Scientist: The target is a response regulator from the Rhizobium/Agrobacterium group, possibly just one domain of it: MEKLRILLAEDEPLISIFFAELLVEMGYEVCAIEVTEDAAVEAATRLKPDLLIVDRHLKQGSGIVAVARILKEGPVSYIFMTGDRLVREEVPANAIILQKPFLDADVDQAIHAAMQAAGRPF

The starting binder is a nanobody: EVQLVESGGGLVQPGGSLRLSCAASDYDDDNDVSGWYRQAPGKGREFVAAIETEGTTYYADSVKGRFTISRDNSKNTVYLQMNSLRAEDTAVYYCAAVEENPLRVSYWGQGTQVTVSS

The two are predicted to dock like this:
Amino acid sequence: MEKLRILLAEDEPLISIFFAELLVEMGYEVCAIEVTEDAAVEAATRLKPDLLIVDRHLKQGSGIVAVARILKEGPVSYIFMTGDRLVREEVPANAIILQKPFLDADVDQAIHAAMQAAGRPF
Amino acid sequence: EVQLVESGGGLVQPGGSLRLSCAASDYDDDNDVSGWYRQAPGKGREFVAAIETEGTTYYADSVKGRFTISRDNSKNTVYLQMNSLRAEDTAVYYCAAVEENPLRVSYWGQGTQVTVSS
Repeated sequence: MEKLRILLAEDEPLISIFFAELLVEMGYEVCAIEVTEDAAVEAATRLKPDLLIVDRHLKQGSGIVAVARILKEGPVSYIFMTGDRLVREEVPANAIILQKPFLDADVDQAIHAAMQAAGRPF
Repeated sequence: EVQLVESGGGLVQPGGSLRLSCAASDYDDDNDVSGWYRQAPGKGREFVAAIETEGTTYYADSVKGRFTISRDNSKNTVYLQMNSLRAEDTAVYYCAAVEENPLRVSYWGQGTQVTVSS
């Protein structure tokens, strides 16, 4: 069965480790874990993931800017993560947002919503 | 709610060893990730090491080969064996865990001081 391939951009190591394991347990593939804006863009270009899950803030740069840069090269589904208040004007109006703290079910719902918004079956 | 209690810190000479322990009051989950962070005076909190429930370990580059993280699930305890200690390892060491439902990295103890002095 072809697994959904996810690029995770998260600079908090405990969260990225746990979240990657959770995604694998849900039946997804984590094809990259990146901690900076530039690394996330480079990995997305090279690996062509099906879905981006990116934290608003990264070690050097922004997940919001990383997604905008990746989208210039073609459509891709994405989810933003944030631990604090996100100003909706910083992201596309229909962007899927995972507000920390969230439940496992919120993750699965966000992934389905993001893939449906792009019109991609899975 | 999980409470984390760090112990095992102290004063040690360069090249010495210490073993830190982190005990959890209600720790019991298969999907937990536990780890250690440290904070030196005037610096931000720095990742040190993490361990998954099934035993996979992760280390910051600055401690690879010198520190070993382990866990004993029967005692709800995570350990950090610190060998070949250096002055730059001086910090307050904090245990941390990922909490399920809702997901967050939010459990921090009071910390345990490690001081490496020549």

How does it sit?

Colleague: Structures and effects on binding all come from a model, with nothing measured. Numbering runs sequentially along each chain rather than following an antibody scheme.

The nanobody covers a hydrophobic helical patch. Its Val33, Phe47, Glu52, Tyr58, Val98, Glu100 and Val105 lie against the stretch formed by target Pro13, Leu14, Ile15, Ile17 and Phe18. Framework Tyr37 hydrogen-bonds to target Glu12 and the Leu14 backbone, and CDR2's Glu52 sits near target Glu21. In CDR3, Asn101, Pro102 and Leu103 meet the target loop from Pro101 to Leu103, and binder Leu103 shares a backbone hydrogen bond with target Phe102. This design is the first parent.

Scientist: Does S34L with P102T improve binding?

Colleague: No, predicted binding is worse. In the parent, CDR1's Ser34 grazes target Leu14, while Pro102 rests on target Pro101 and Phe102. The mutant has no reliable placement, so its contacts are unknown and neither substitution can be singled out.

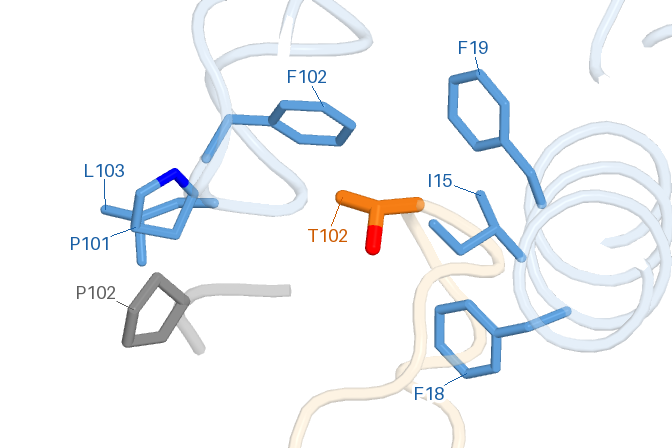
P102T overlaid on the parent's pose near target Pro101 and Phe102, with the old side chain gray, the new one orange and target residues blue. Throughout, dashed lines are the polar contacts of just the one model drawn; only those that persist from model to model count as bonds in the text.

Scientist: What do A50D and N101R do to affinity?

Colleague: They lower it, by prediction. CDR2's Ala50 lies at the edge of target Leu14 and Ile17, and Asn101 leans on target Leu103. Putting charges beside these hydrophobic residues could be costly, but the model finds no dependable pose to confirm that.

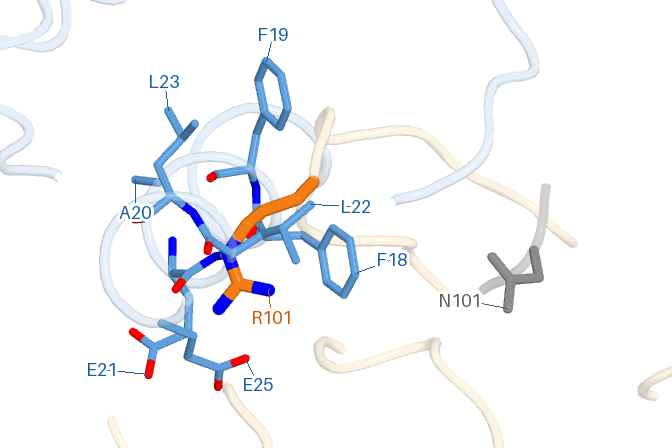
N101R overlaid on the parent's pose, with target Phe18, Glu21, Leu22 and Glu25.

Scientist: Is the A50L, Y58M, V98I mutant an improvement?

Colleague: No, a predicted regression. Binder Ala50 and Val98 both border target Leu14, Val98 also meets Phe18, and binder Tyr58 covers target Ile17. The replacements are all hydrophobic, yet the docking becomes uncertain, which suggests that shape matters too.

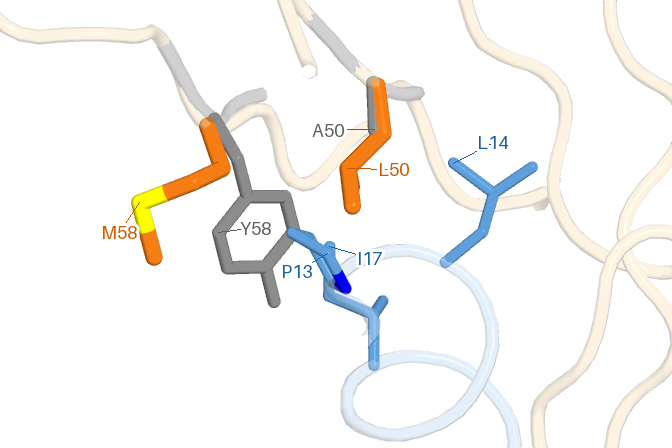
Y58M and A50L overlaid on the parent's pose beside target Pro13, Leu14 and Ile17.

Scientist: Which way does binding move with N31G?

Colleague: Downward, in the model. CDR1's Asn31 only brushes target Phe18, yet with glycine the complex has no settled arrangement. So small a contact hardly explains that; added loop flexibility is one possibility.

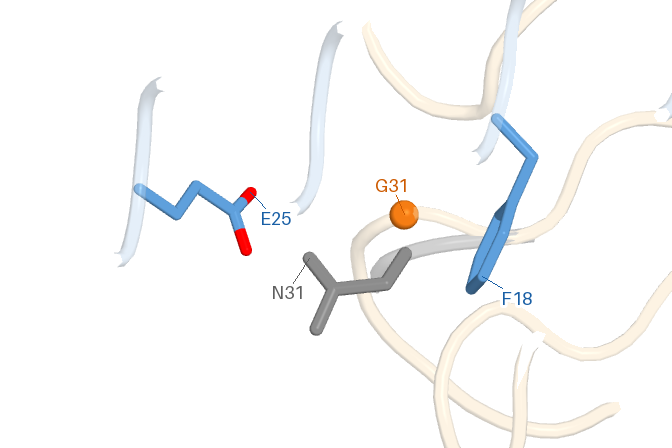
N31G overlaid on the parent's pose near target Phe18 and Glu25.

Scientist: Do N31R and Y58R together help?

Colleague: No, they are expected to weaken binding. Long, charged side chains replace the binder's asparagine near target Phe18 and its ring on target Ile17. Arginine may suit those nonpolar partners poorly, though the mutant's position is too uncertain to tell.

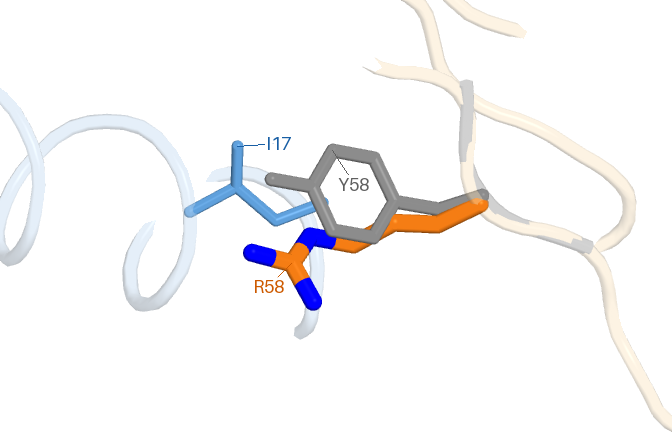
Y58R overlaid on the parent's pose next to target Ile17.

Scientist: How do V33P and Y58L affect affinity?

Colleague: Computed affinity falls. Binder Val33 touches target Ile17 and Phe18, and Tyr58 shares Ile17. Proline constrains the CDR1 backbone and leucine lacks tyrosine's flat face. Either could matter, and no trustworthy pose emerges.

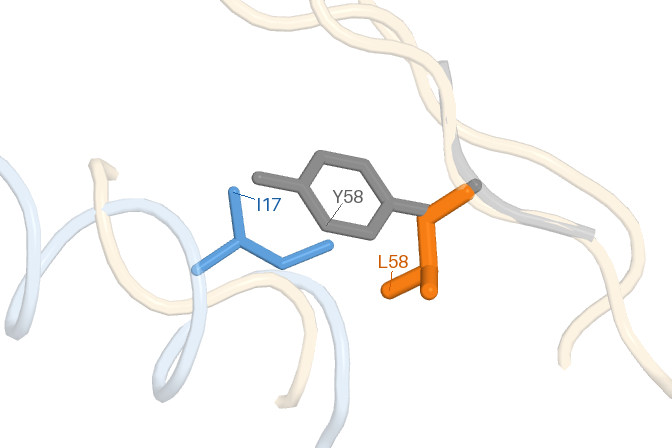
Y58L overlaid on the parent's pose at target Ile17.

Scientist: Do N31W, Y58L and N101P make a better binder?

Colleague: No, a poorer one, the model says. The original side chains lie by target Phe18, Ile17 and Leu103, respectively. Their replacements offer more nonpolar character, but the nanobody cannot be placed with confidence, so the cause stays open.

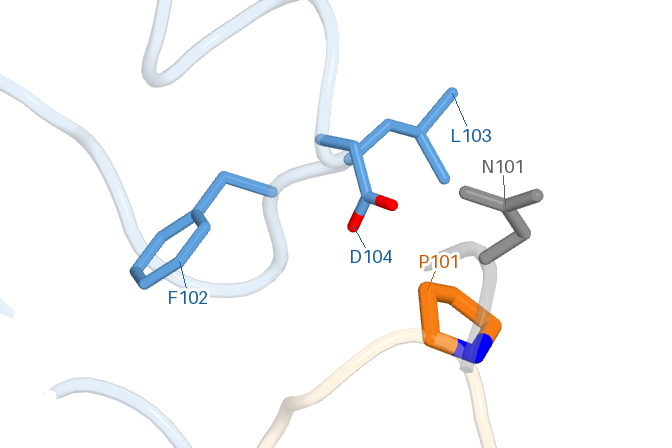
N101P with target Phe102, Leu103 and Asp104.

Scientist: In which direction do N31Y and A50F take binding?

Colleague: Down, as modelled. Aromatic rings replace binder residues that just reach target Phe18, Leu14 and Ile17, and the binding mode is left unresolved. A light contact need not mean there is room for a ring.

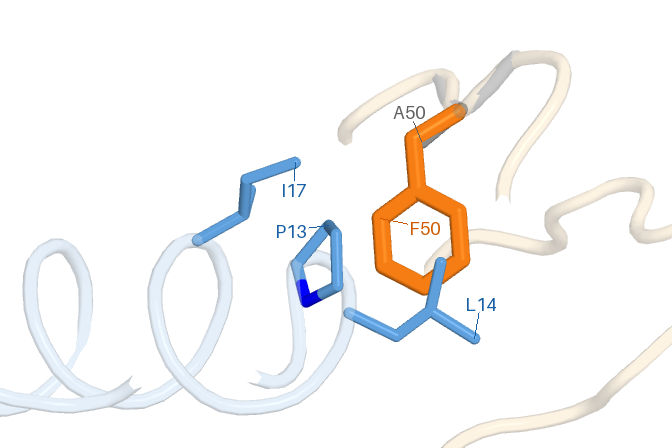
A50F overlaid on the parent's pose beside target Pro13, Leu14 and Ile17.

Scientist: Does V98R improve binding?

Colleague: No, it makes predicted binding worse. CDR3's Val98 nestles against target Leu14 and Phe18. The mutant gives no credible pose, but a long, charged residue plausibly fits badly where a compact hydrophobic one sits.

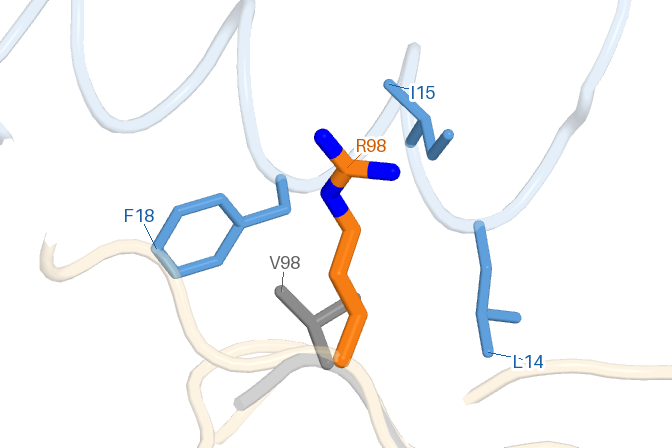
V98R overlaid on the parent's pose among target Leu14, Ile15 and Phe18.

Scientist: What do A97L, L103M and V105W do to affinity?

Colleague: They are predicted to reduce it. In CDR3, Ala97 skims target Leu14, Leu103 meets target Phe18 and Phe102, and Val105 touches target Ile15. Crowding is conceivable, but the model cannot settle on a complex. The starting design remains the parent.

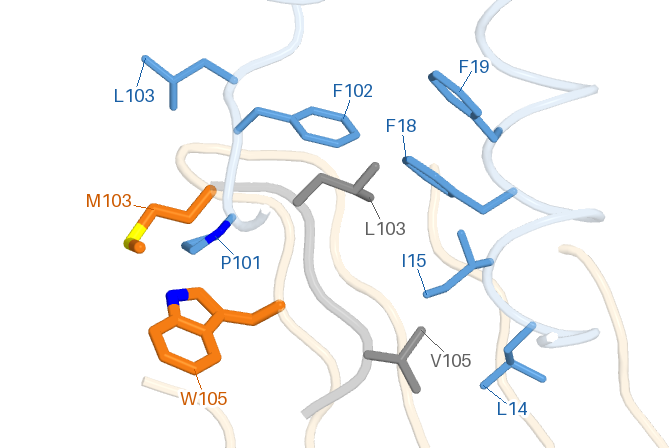
L103M and V105W overlaid on the parent's pose near target Ile15, Phe18 and Phe102.

Scientist: Is S34V with E52L and N101G an improvement?

Colleague: Yes, a predicted improvement, and this mutant becomes the parent. Binder Glu52 touches target Ile17 but puts a negative charge near target Glu21; Leu52 instead rests against Glu21. Relief of that repulsion is a likely contributor, though it isn't isolated. Binder Val34 has no consistent contact, and Gly101 gives up target Leu103 for a faint touch on Pro101 and Phe102. Binder Val105 gains target Glu12, while binder Leu103 loses its backbone hydrogen bond.

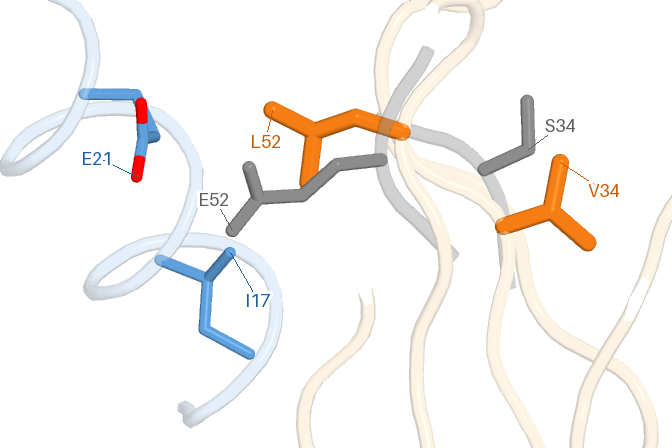
E52L and S34V with target Ile17 and Glu21.

Scientist: Which way does binding go with E54S and L103W?

Colleague: Upward, by prediction, and both carry forward. CDR2's Glu54 sits near target Glu21 and Glu25; serine removes that like charge without making a steady contact here. Binder Leu103 touches target Ile15, Phe18, Phe19 and Phe102. Tryptophan lets go of Ile15, keeps the phenylalanines, reaches Leu22 and Lys100, and hydrogen-bonds to Lys100 through its backbone. Binder Gly101 also gains a backbone bond to target Phe102. Less repulsion and a fuller aromatic pocket may both help.

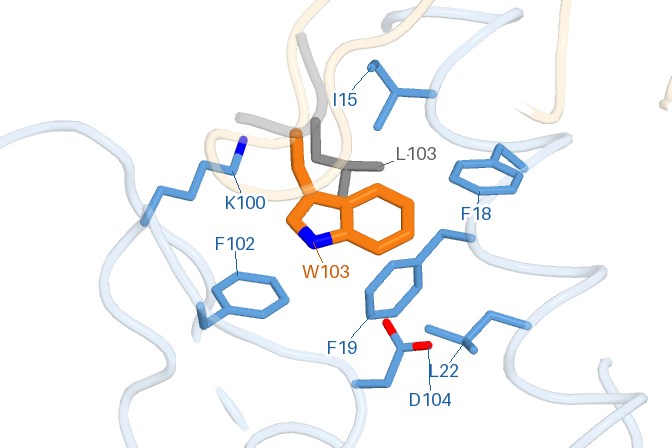
L103W among target Phe18, Phe19, Leu22, Lys100 and Phe102.

Scientist: Does G101N with P102S improve binding?

Colleague: Yes, in the model, making this the new parent. The restored Asn101 keeps the backbone bond to target Phe102 and regains target Leu103. Ser102, like the proline, only grazes target Lys100 and Pro101. Binder Trp103 adds a hydrogen bond to the target Phe102 backbone, perhaps because the loop can adjust. Meanwhile, binder Val98 and Glu100 leave target Phe18, and Glu100 is no longer close to the like-charged target Asp104.

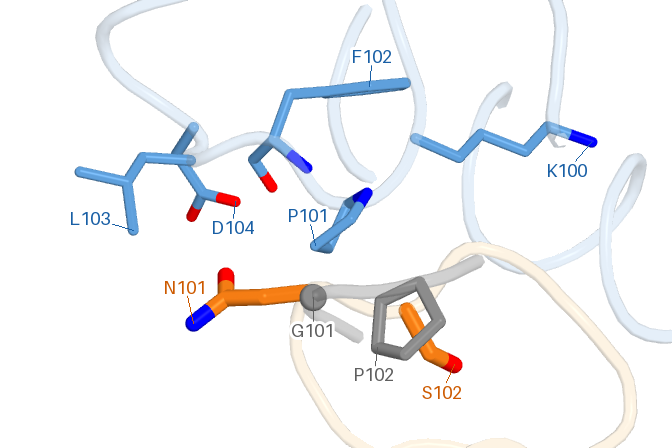
G101N and P102S along the target stretch from Lys100 to Asp104.

Scientist: What does V33A do to affinity?

Colleague: It raises predicted affinity, so the alanine stays. Binder Val33 now touches target Leu14 and Phe18, and Ala33 keeps only Leu14. Binder Thr56 gains a hydrogen bond to target Glu21, which suggests that the smaller side chain lets the neighbouring CDR2 settle more favorably.

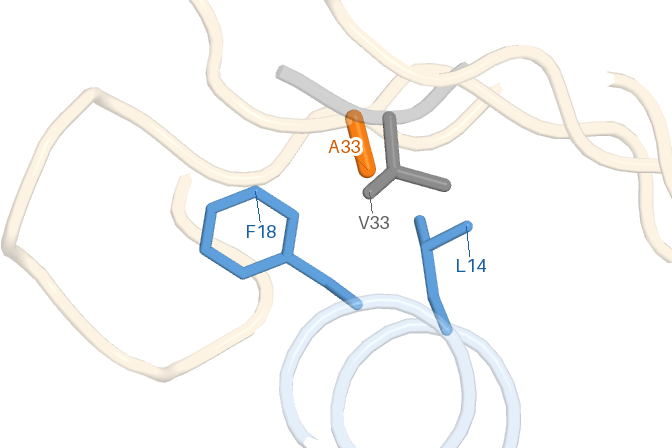
V33A beside target Leu14 and Phe18.

Scientist: Is the Y58G, S102P mutant an improvement?

Colleague: No, a large predicted regression. Gly58 retains just a trace of the tyrosine's contact with target Ile17. Binder Pro102 sits more firmly on target Pro101 than serine does, and Ala33 gains target Phe18. However, binder Asn101 loses its backbone bond to target Phe102, and Tyr37 slips off target Pro13. Lost cover and a stiffer CDR3 could both contribute.

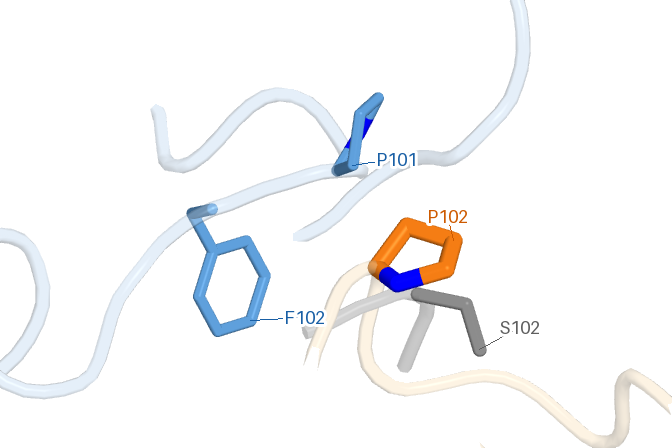
S102P next to target Pro101 and Phe102.

Scientist: In which direction do Y58T and S102T move binding?

Colleague: Downward, as computed, so the parent stands. Binder Thr58 still contacts target Ile17, and Thr102 brushes target Lys100 and Pro101 as serine does. These similar contacts don't explain the decline.

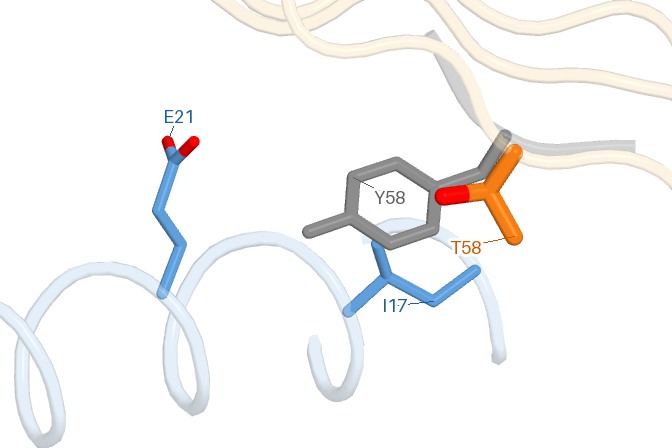
Y58T with target Ile17 and Glu21.

Scientist: Do D32I and V98I improve binding?

Colleague: No, predicted binding is far worse. CDR1's Asp32 lies against target Phe18, whereas Ile32 has no lasting contact. Binder Ile98 keeps valine's hold on target Leu14 and Ile15 and adds Phe18. That addition doesn't rescue the pair; perhaps aspartate helps shape CDR1, or Ile98 crowds the site.

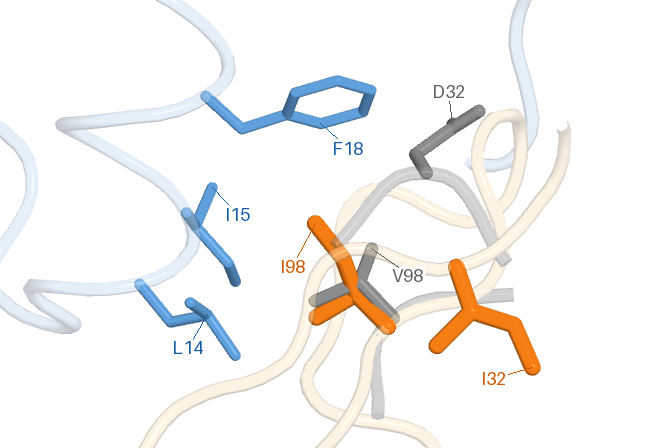
V98I and D32I near target Leu14, Ile15 and Phe18.

Scientist: What does L52G do to affinity?

Colleague: It lowers it sharply, by prediction. In the parent, binder Leu52 spans target Ile17, Phe18 and Glu21, and glycine holds none of them. Binder Ala33 picks up Phe18, but Asp32 loses it. Since glycine is also uncharged, leucine apparently supplies useful packing beyond removing the original negative charge.

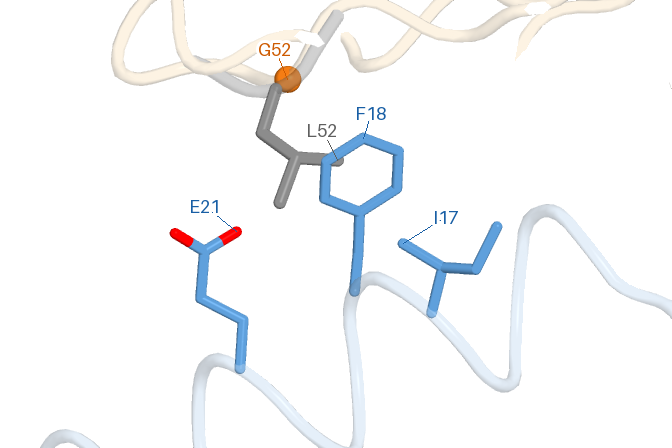
L52G beside target Ile17, Phe18 and Glu21.

Scientist: Which design is best overall?

Colleague: The parent established by V33A, which also carries S34V, E52L, E54S, P102S and L103W, with position 101 back to asparagine. It has a confidently modelled interface and is predicted to bind far better than the start.

Its sequence is: EVQLVESGGGLVQPGGSLRLSCAASDYDDDNDAVGWYRQAPGKGREFVAAILTSGTTYYADSVKGRFTISRDNSKNTVYLQMNSLRAEDTAVYYCAAVEENSWRVSYWGQGTQVTVSS

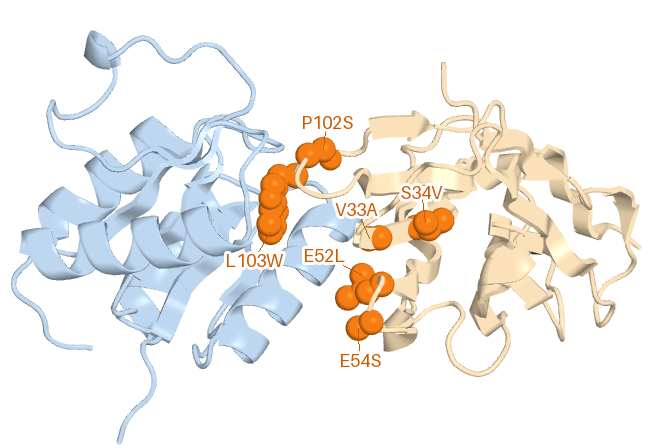
The whole final complex, with the target pale blue, the binder pale orange and side chains that differ from the start as orange spheres.

Scientist: So what does this target want from a binder?

Colleague: The predictions favor closely fitted cover over its hydrophobic helix. On the binder, that means small Ala33 at target Leu14, compact Val98 at Leu14 and Ile15, Leu52 across Ile17 and Phe18, and aromatic Phe47 and Tyr58 on Ile17. Binder Tyr37 hydrogen-bonds to target Glu12, while Asp32 rests on target Phe18.

Near target Glu21, they favor neutral side chains, with binder Ser54 and Thr56 both hydrogen-bonding to it in the final model. In CDR3, they favor a large aromatic, Trp103, among target Phe18, Phe19, Leu22 and Phe102, with Asn101 and Ser102 in a loop that hydrogen-bonds to the target's backbone.

They disfavor acidic residues facing target Glu21, arginine at binder position 98, and glycine at 31 or 52. Every mutant that enlarges binder Ala50 or replaces Tyr58 also fares worse, though always alongside other substitutions, so those warnings are less certain.